# Editing a minibinder against a Nitrospira DUF4258 protein

The target is a DUF4258 domain-containing protein from unclassified Nitrospira, possibly just one domain of it.

Target sequence: MATSPIENIIYASPEKLREIYKKSQYPKLIREGKLTREILKDNELDAERLNETDFPSGTRTQTIIYYDFSNAELYVKVHQYVLPNGNIAGSGKPDPKVIVHNGIRYCFASPGSDLLQQT

Starting minibinder: MTLFEKILEKARRGDFSEELVREAEELYRELKRLFGEKVEEPEINPKEVHSEEERKRYVKSLFKILFDIPDDPSQEEKQRELRRAAFELFRLLA

Every structure and every effect on binding described here is predicted by computation, not measured.

## Helix 3, helix 4 and the loop between them

The first design puts p.Asp68Arg into the binder's helix 3, where the aspartate rests against target Lys41. Predicted affinity is far lower than for the starting binder, and no reliable pose emerges. A long, positive side chain is probably unwelcome beside target Lys41 and Lys77.

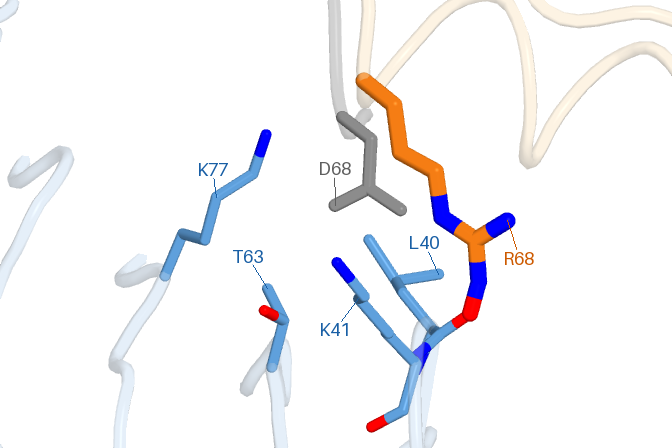
The p.Asp68Arg site with target Leu40, Lys41, Thr63 and Lys77, showing the old side chain in gray, the new one in orange and target residues in blue. Here and below, any dashes link polar atoms that lie close in one sampled model; the description keeps to bonds found in a majority of the models.

In the loop after helix 3, p.Asp71Gln replaces an aspartate that touches target Tyr11 and Cys107, makes a backbone hydrogen bond with Tyr11 and forms a salt bridge with Arg105. The calculation strongly disfavors it and cannot place the binder with confidence. Glutamine is neutral, so losing the charge pair is a plausible cause.

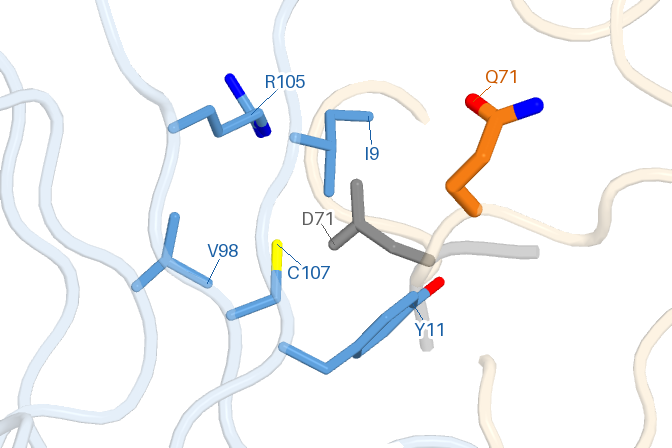
The p.Asp71Gln edit with target Ile9, Tyr11, Arg105 and Cys107.

On helix 4, p.Arg83Leu removes an arginine that lies against target Arg105 despite their like charges. By the model, this design is much less likely to bind. With no trustworthy pose the reason is unclear, but removing an apparent repulsion is evidently not enough.

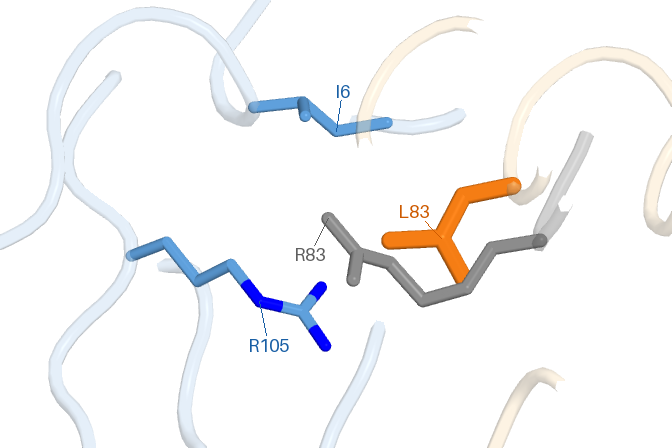
The p.Arg83Leu edit with target Ile6 and Arg105.

Earlier in helix 4, p.Glu76Met changes a glutamate that leans on target Ile9. The edit is predicted to strengthen binding greatly, and this design becomes the incumbent. Methionine keeps the Ile9 contact, while binder Asp68 gains a salt bridge with target Lys77 and binder Arg80 reaches target Glu7. A flexible nonpolar side chain likely suits isoleucine better than a carboxylate, which is costly to shield from water.

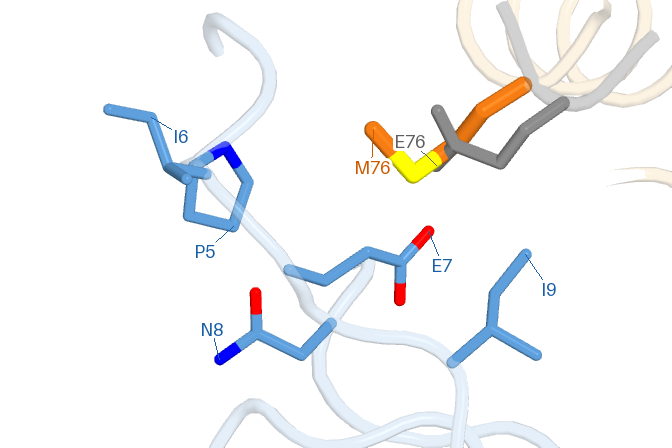
The p.Glu76Met edit with target Pro5, Ile6, Glu7, Asn8 and Ile9.

## Beside target Lys41 and Asn43

With Met76 in place, p.Asp68Leu removes an aspartate that now pairs with both target Lys41 and Lys77. Predicted affinity is higher, so Leu68 joins Met76 in the incumbent. The leucine nestles against target Leu40, Lys41 and Thr63. Binder Glu40 also settles against Lys41, while binder Arg80 leaves target Glu7. Exposed salt bridges often contribute little, and covering Leu40 and the lysine's hydrocarbon stem appears to be worth more.

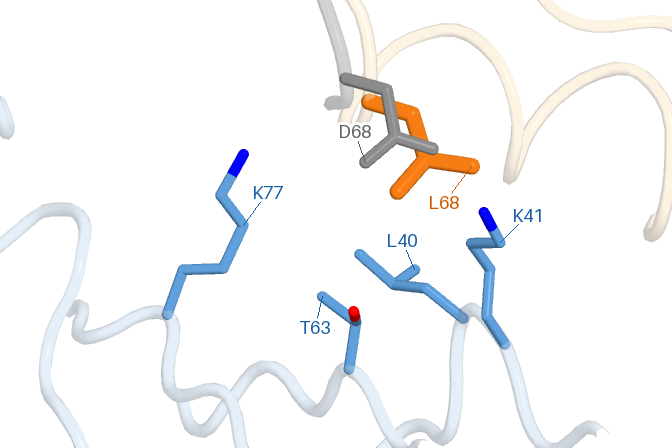
The p.Asp68Leu edit with target Leu40, Lys41, Thr63 and Lys77.

The loop edit p.Glu43Asp shortens a binder side chain that only grazes target Asn43. The calculation is essentially indifferent, and the incumbent stays. Aspartate makes no lasting contact with the target, suggesting that little was at stake here.

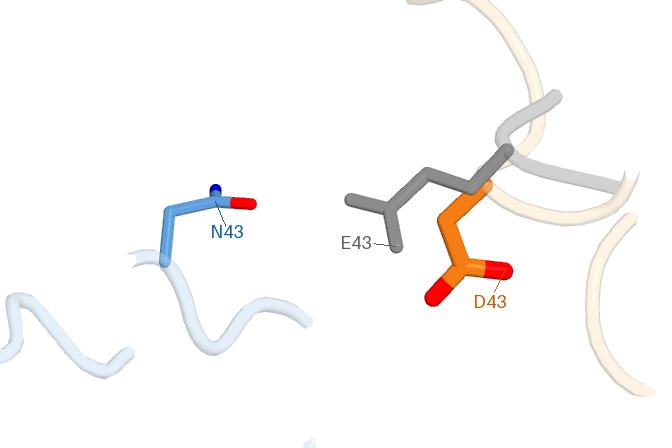
The p.Glu43Asp edit with target Asn43.

## Around target Arg105, Tyr75 and Lys77

Next, p.Asp71Val alters the loop aspartate, which in the incumbent touches target Cys107 and forms a salt bridge with Arg105. This is predicted to destabilize the complex, and the incumbent is retained. Valine contacts target Ile9 and Arg105. Elsewhere, binder Arg80 pairs with target Glu73, and binder Arg84 and Phe87 meet target Ala72. These additions apparently cannot replace the negative charge, which both valine and glutamine lack.

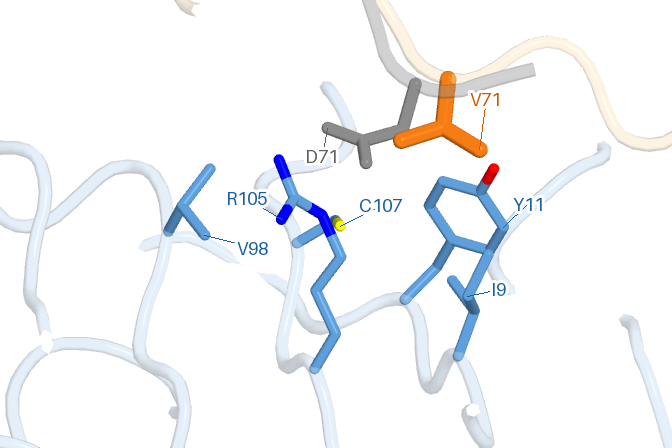
The p.Asp71Val edit with target Ile9, Tyr11, Arg105 and Cys107.

With p.Arg83Tyr, an aromatic ring replaces the binder arginine lying against target Arg105. Predicted affinity falls far below the incumbent's, and the model finds no dependable arrangement. Tyrosine can stack with arginine in principle, but perhaps this spot accommodates a slender, flexible chain more readily than a ring or leucine's fork.

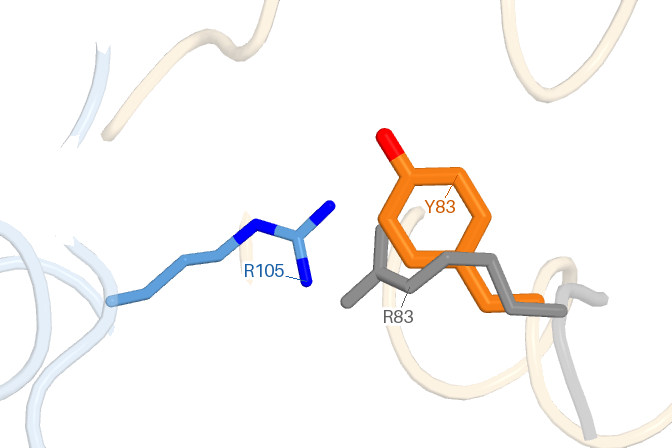
The p.Arg83Tyr edit with target Arg105.

In helix 3, p.Phe67Met replaces a ring that sits on target Leu40, Ile65 and Tyr75, at a position whose backbone hydrogen bonds to target Lys77. The design is more likely to bind, by the model, and the incumbent now carries Met67, Leu68 and Met76. Methionine keeps Leu40 and the hydrogen bond but gives up Ile65 and Tyr75. Binder Pro73 gains target Ile9, and binder Phe90 trades target Tyr67 for Leu40. The more pliable side chain may let its neighbors seat better, though the contacts alone do not settle this.

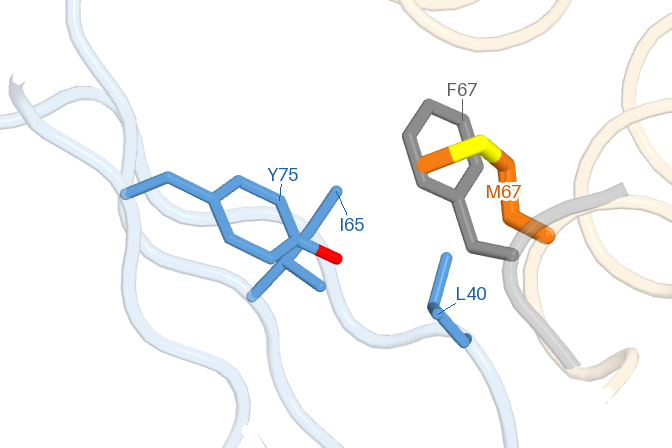
The p.Phe67Met edit with target Leu40, Ile65 and Tyr75.

Just past helix 3, p.Ile69Tyr enlarges a binder residue that merely brushes target Lys77. It is strongly disfavored by the calculation, which yields no credible pose. So slight a contact does not explain the result, and the ring may instead disturb the binder's own loop.

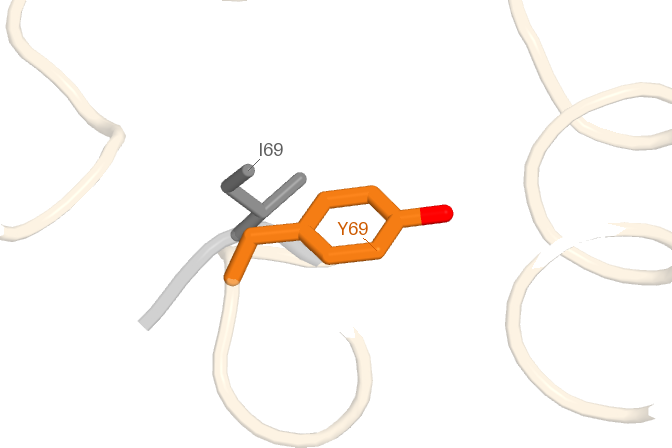
The p.Ile69Tyr edit, with no target residue near enough to be drawn.

Back on helix 4, p.Arg83Met swaps the arginine beside target Arg105 for a neutral, unbranched chain. Predicted affinity is about unchanged, so the incumbent keeps Arg83. Methionine lies against target Tyr75. Binder Met67 gains target Ile65, Met76 gains target Arg105 and Arg80 pairs with target Glu73, while binder Phe90 loses target Leu40. Shape may matter more than charge here, although leucine and tyrosine were tried in earlier backgrounds.

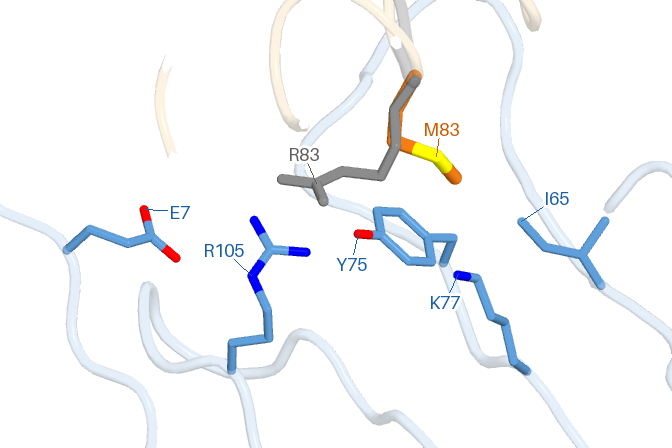
The p.Arg83Met edit with target Ile65, Tyr75, Lys77 and Arg105.

## Along the target strand from Glu38 to Lys41

The helix 3 edit p.Lys64Val removes a lysine that runs along target Glu38, Ile39 and Leu40, forming a salt bridge with Glu38 and a hydrogen bond to the Ile39 backbone. It is predicted to weaken binding severely and is dropped. The binder adopts a different pose, with valine on target Ile65 and Tyr67. Valine has neither lysine's reach nor its amino group, which suggests that the lysine anchors the helix to this strand.

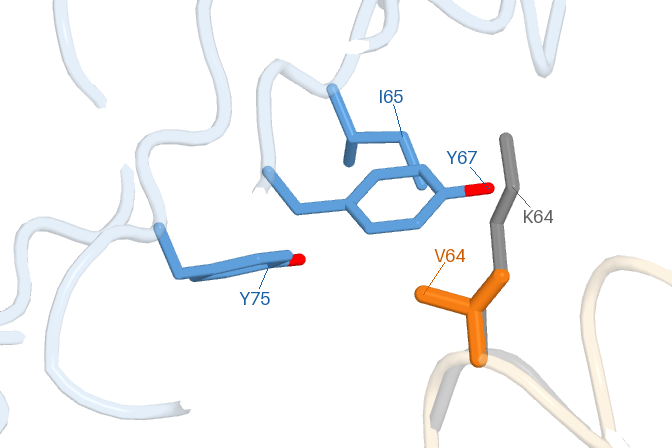
The p.Lys64Val edit with target Ile65, Tyr67 and Tyr75, the old binder overlaid on the new pose.

One helical turn along, p.Leu68Tyr changes the leucine that covers target Leu40, Lys41 and Thr63. The model rates this design far less likely to bind than the incumbent. Tyrosine retains Lys41 and Thr63 but loses Leu40, while binder Arg83 picks up target Tyr75 and binder Phe87 picks up target Phe69. Taken with arginine and aspartate, this points to a site best filled by a medium-sized aliphatic group.

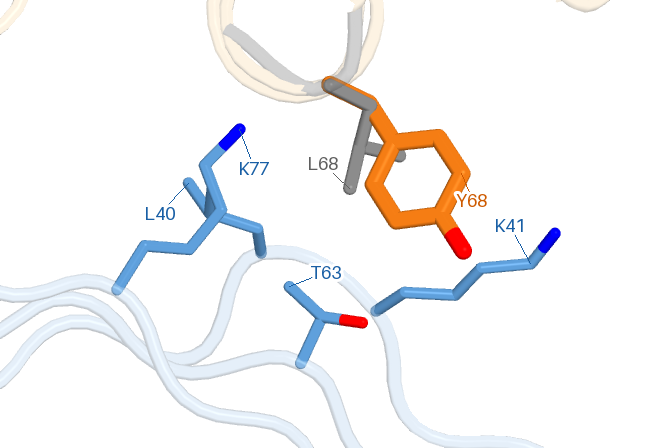
The p.Leu68Tyr edit with target Leu40, Lys41, Thr63 and Lys77.

In a binder loop, p.Glu40Asp shortens the glutamate that forms a salt bridge with target Lys41. Predicted binding holds about level, and the incumbent stands. Aspartate makes the same bridge, so either length seems adequate.

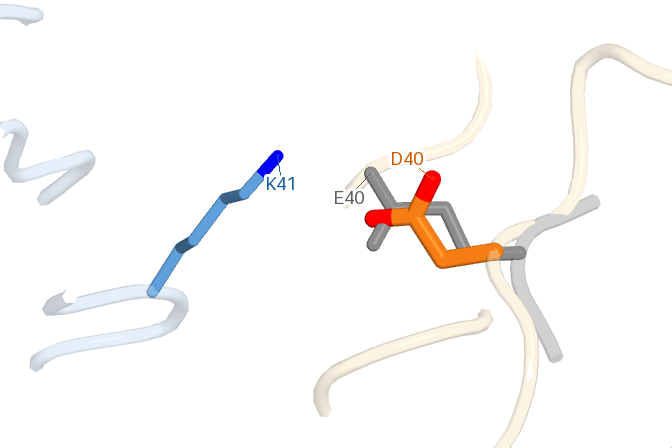
The p.Glu40Asp edit with target Lys41.

Near the end of helix 4, p.Phe90Val takes away a ring resting on target Glu38 and Leu40. Predicted affinity is much lower, and Phe90 stays. Valine only skims target Tyr67 and Phe69. Binder Phe63, Met67 and Phe87 gain target Tyr67, Tyr75 and Phe69 respectively, while binder Pro73 loses target Ile9. Valine is probably too small to fill the ring's space, and the repacking does not make up for it.

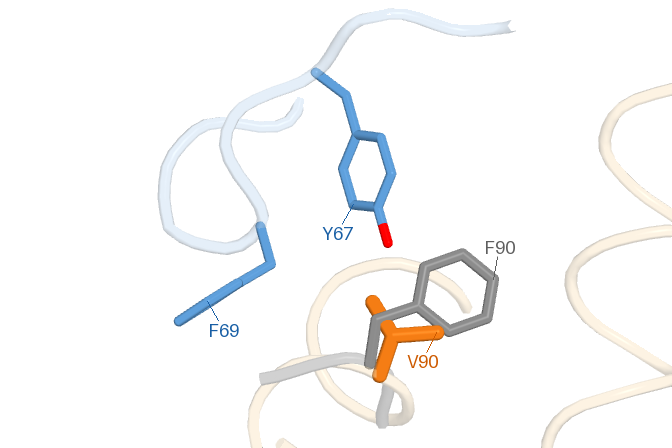
The p.Phe90Val edit with target Tyr67 and Phe69, the old binder overlaid on the new pose.

## Helix 4 opposite target Arg105

The edit p.Arg83Asp reverses the charge of the binder arginine that lies against target Arg105. The calculation disfavors it relative to the incumbent. Aspartate does form a salt bridge with Arg105, and binder Phe87 and Phe90 gain target Ile65, but binder Pro73 loses target Ile9. As with leucine and tyrosine, the drawback may be the loss of a long, flexible chain, which methionine preserves.

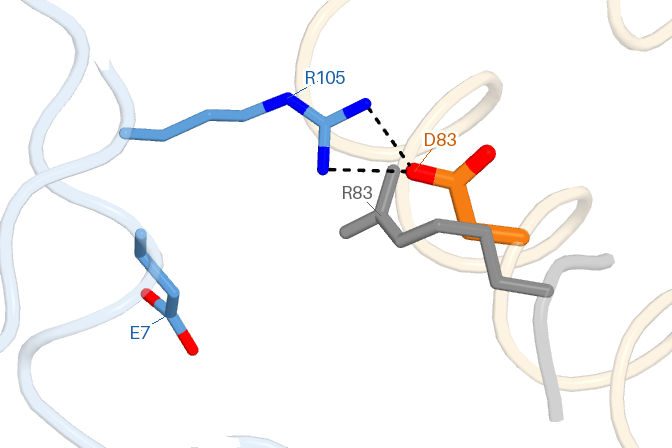
The p.Arg83Asp edit with target Glu7 and Arg105.

## What this target wants from a binder

The best design overall combines p.Phe67Met, p.Asp68Leu and p.Glu76Met. Its predicted affinity is far higher than the starting binder's, and its interface is modelled with confidence.

Final minibinder: MTLFEKILEKARRGDFSEELVREAEELYRELKRLFGEKVEEPEINPKEVHSEEERKRYVKSLFKILMLIPDDPSQMEKQRELRRAAFELFRLLA

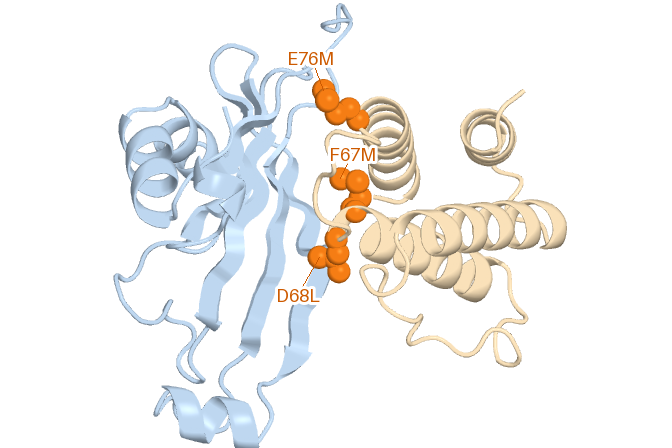
The whole final complex, with the target in pale blue, the binder in pale orange and the side chains that differ from the start as orange spheres.

The predictions favor flexible or medium-sized nonpolar side chains on the target's exposed hydrophobic residues. Binder Met76 covers target Ile6 and Ile9, while Met67 and Leu68 gather around target Leu40. Binder Phe90 also reaches Leu40 and seems to need its bulk. Binder Phe87 lies on target Tyr67 and Tyr75, though it was never varied.

Among charged positions, the predictions favor keeping binder Lys64 against target Glu38 and the Ile39 backbone, and binder Asp71 against target Arg105. Either acid serves at binder position 40, opposite target Lys41. Binder position 83 does best with a long, unbranched chain, arginine or methionine.

The calculations argue against arginine or tyrosine at binder position 68, tyrosine at 69, neutral replacements at 71, valine at 64 or 90, and leucine, tyrosine or aspartate at 83. Charge pairing alone is a poor guide on this surface, since predicted binding improves when leucine replaces the salt bridges at 68 and worsens when aspartate creates one at 83.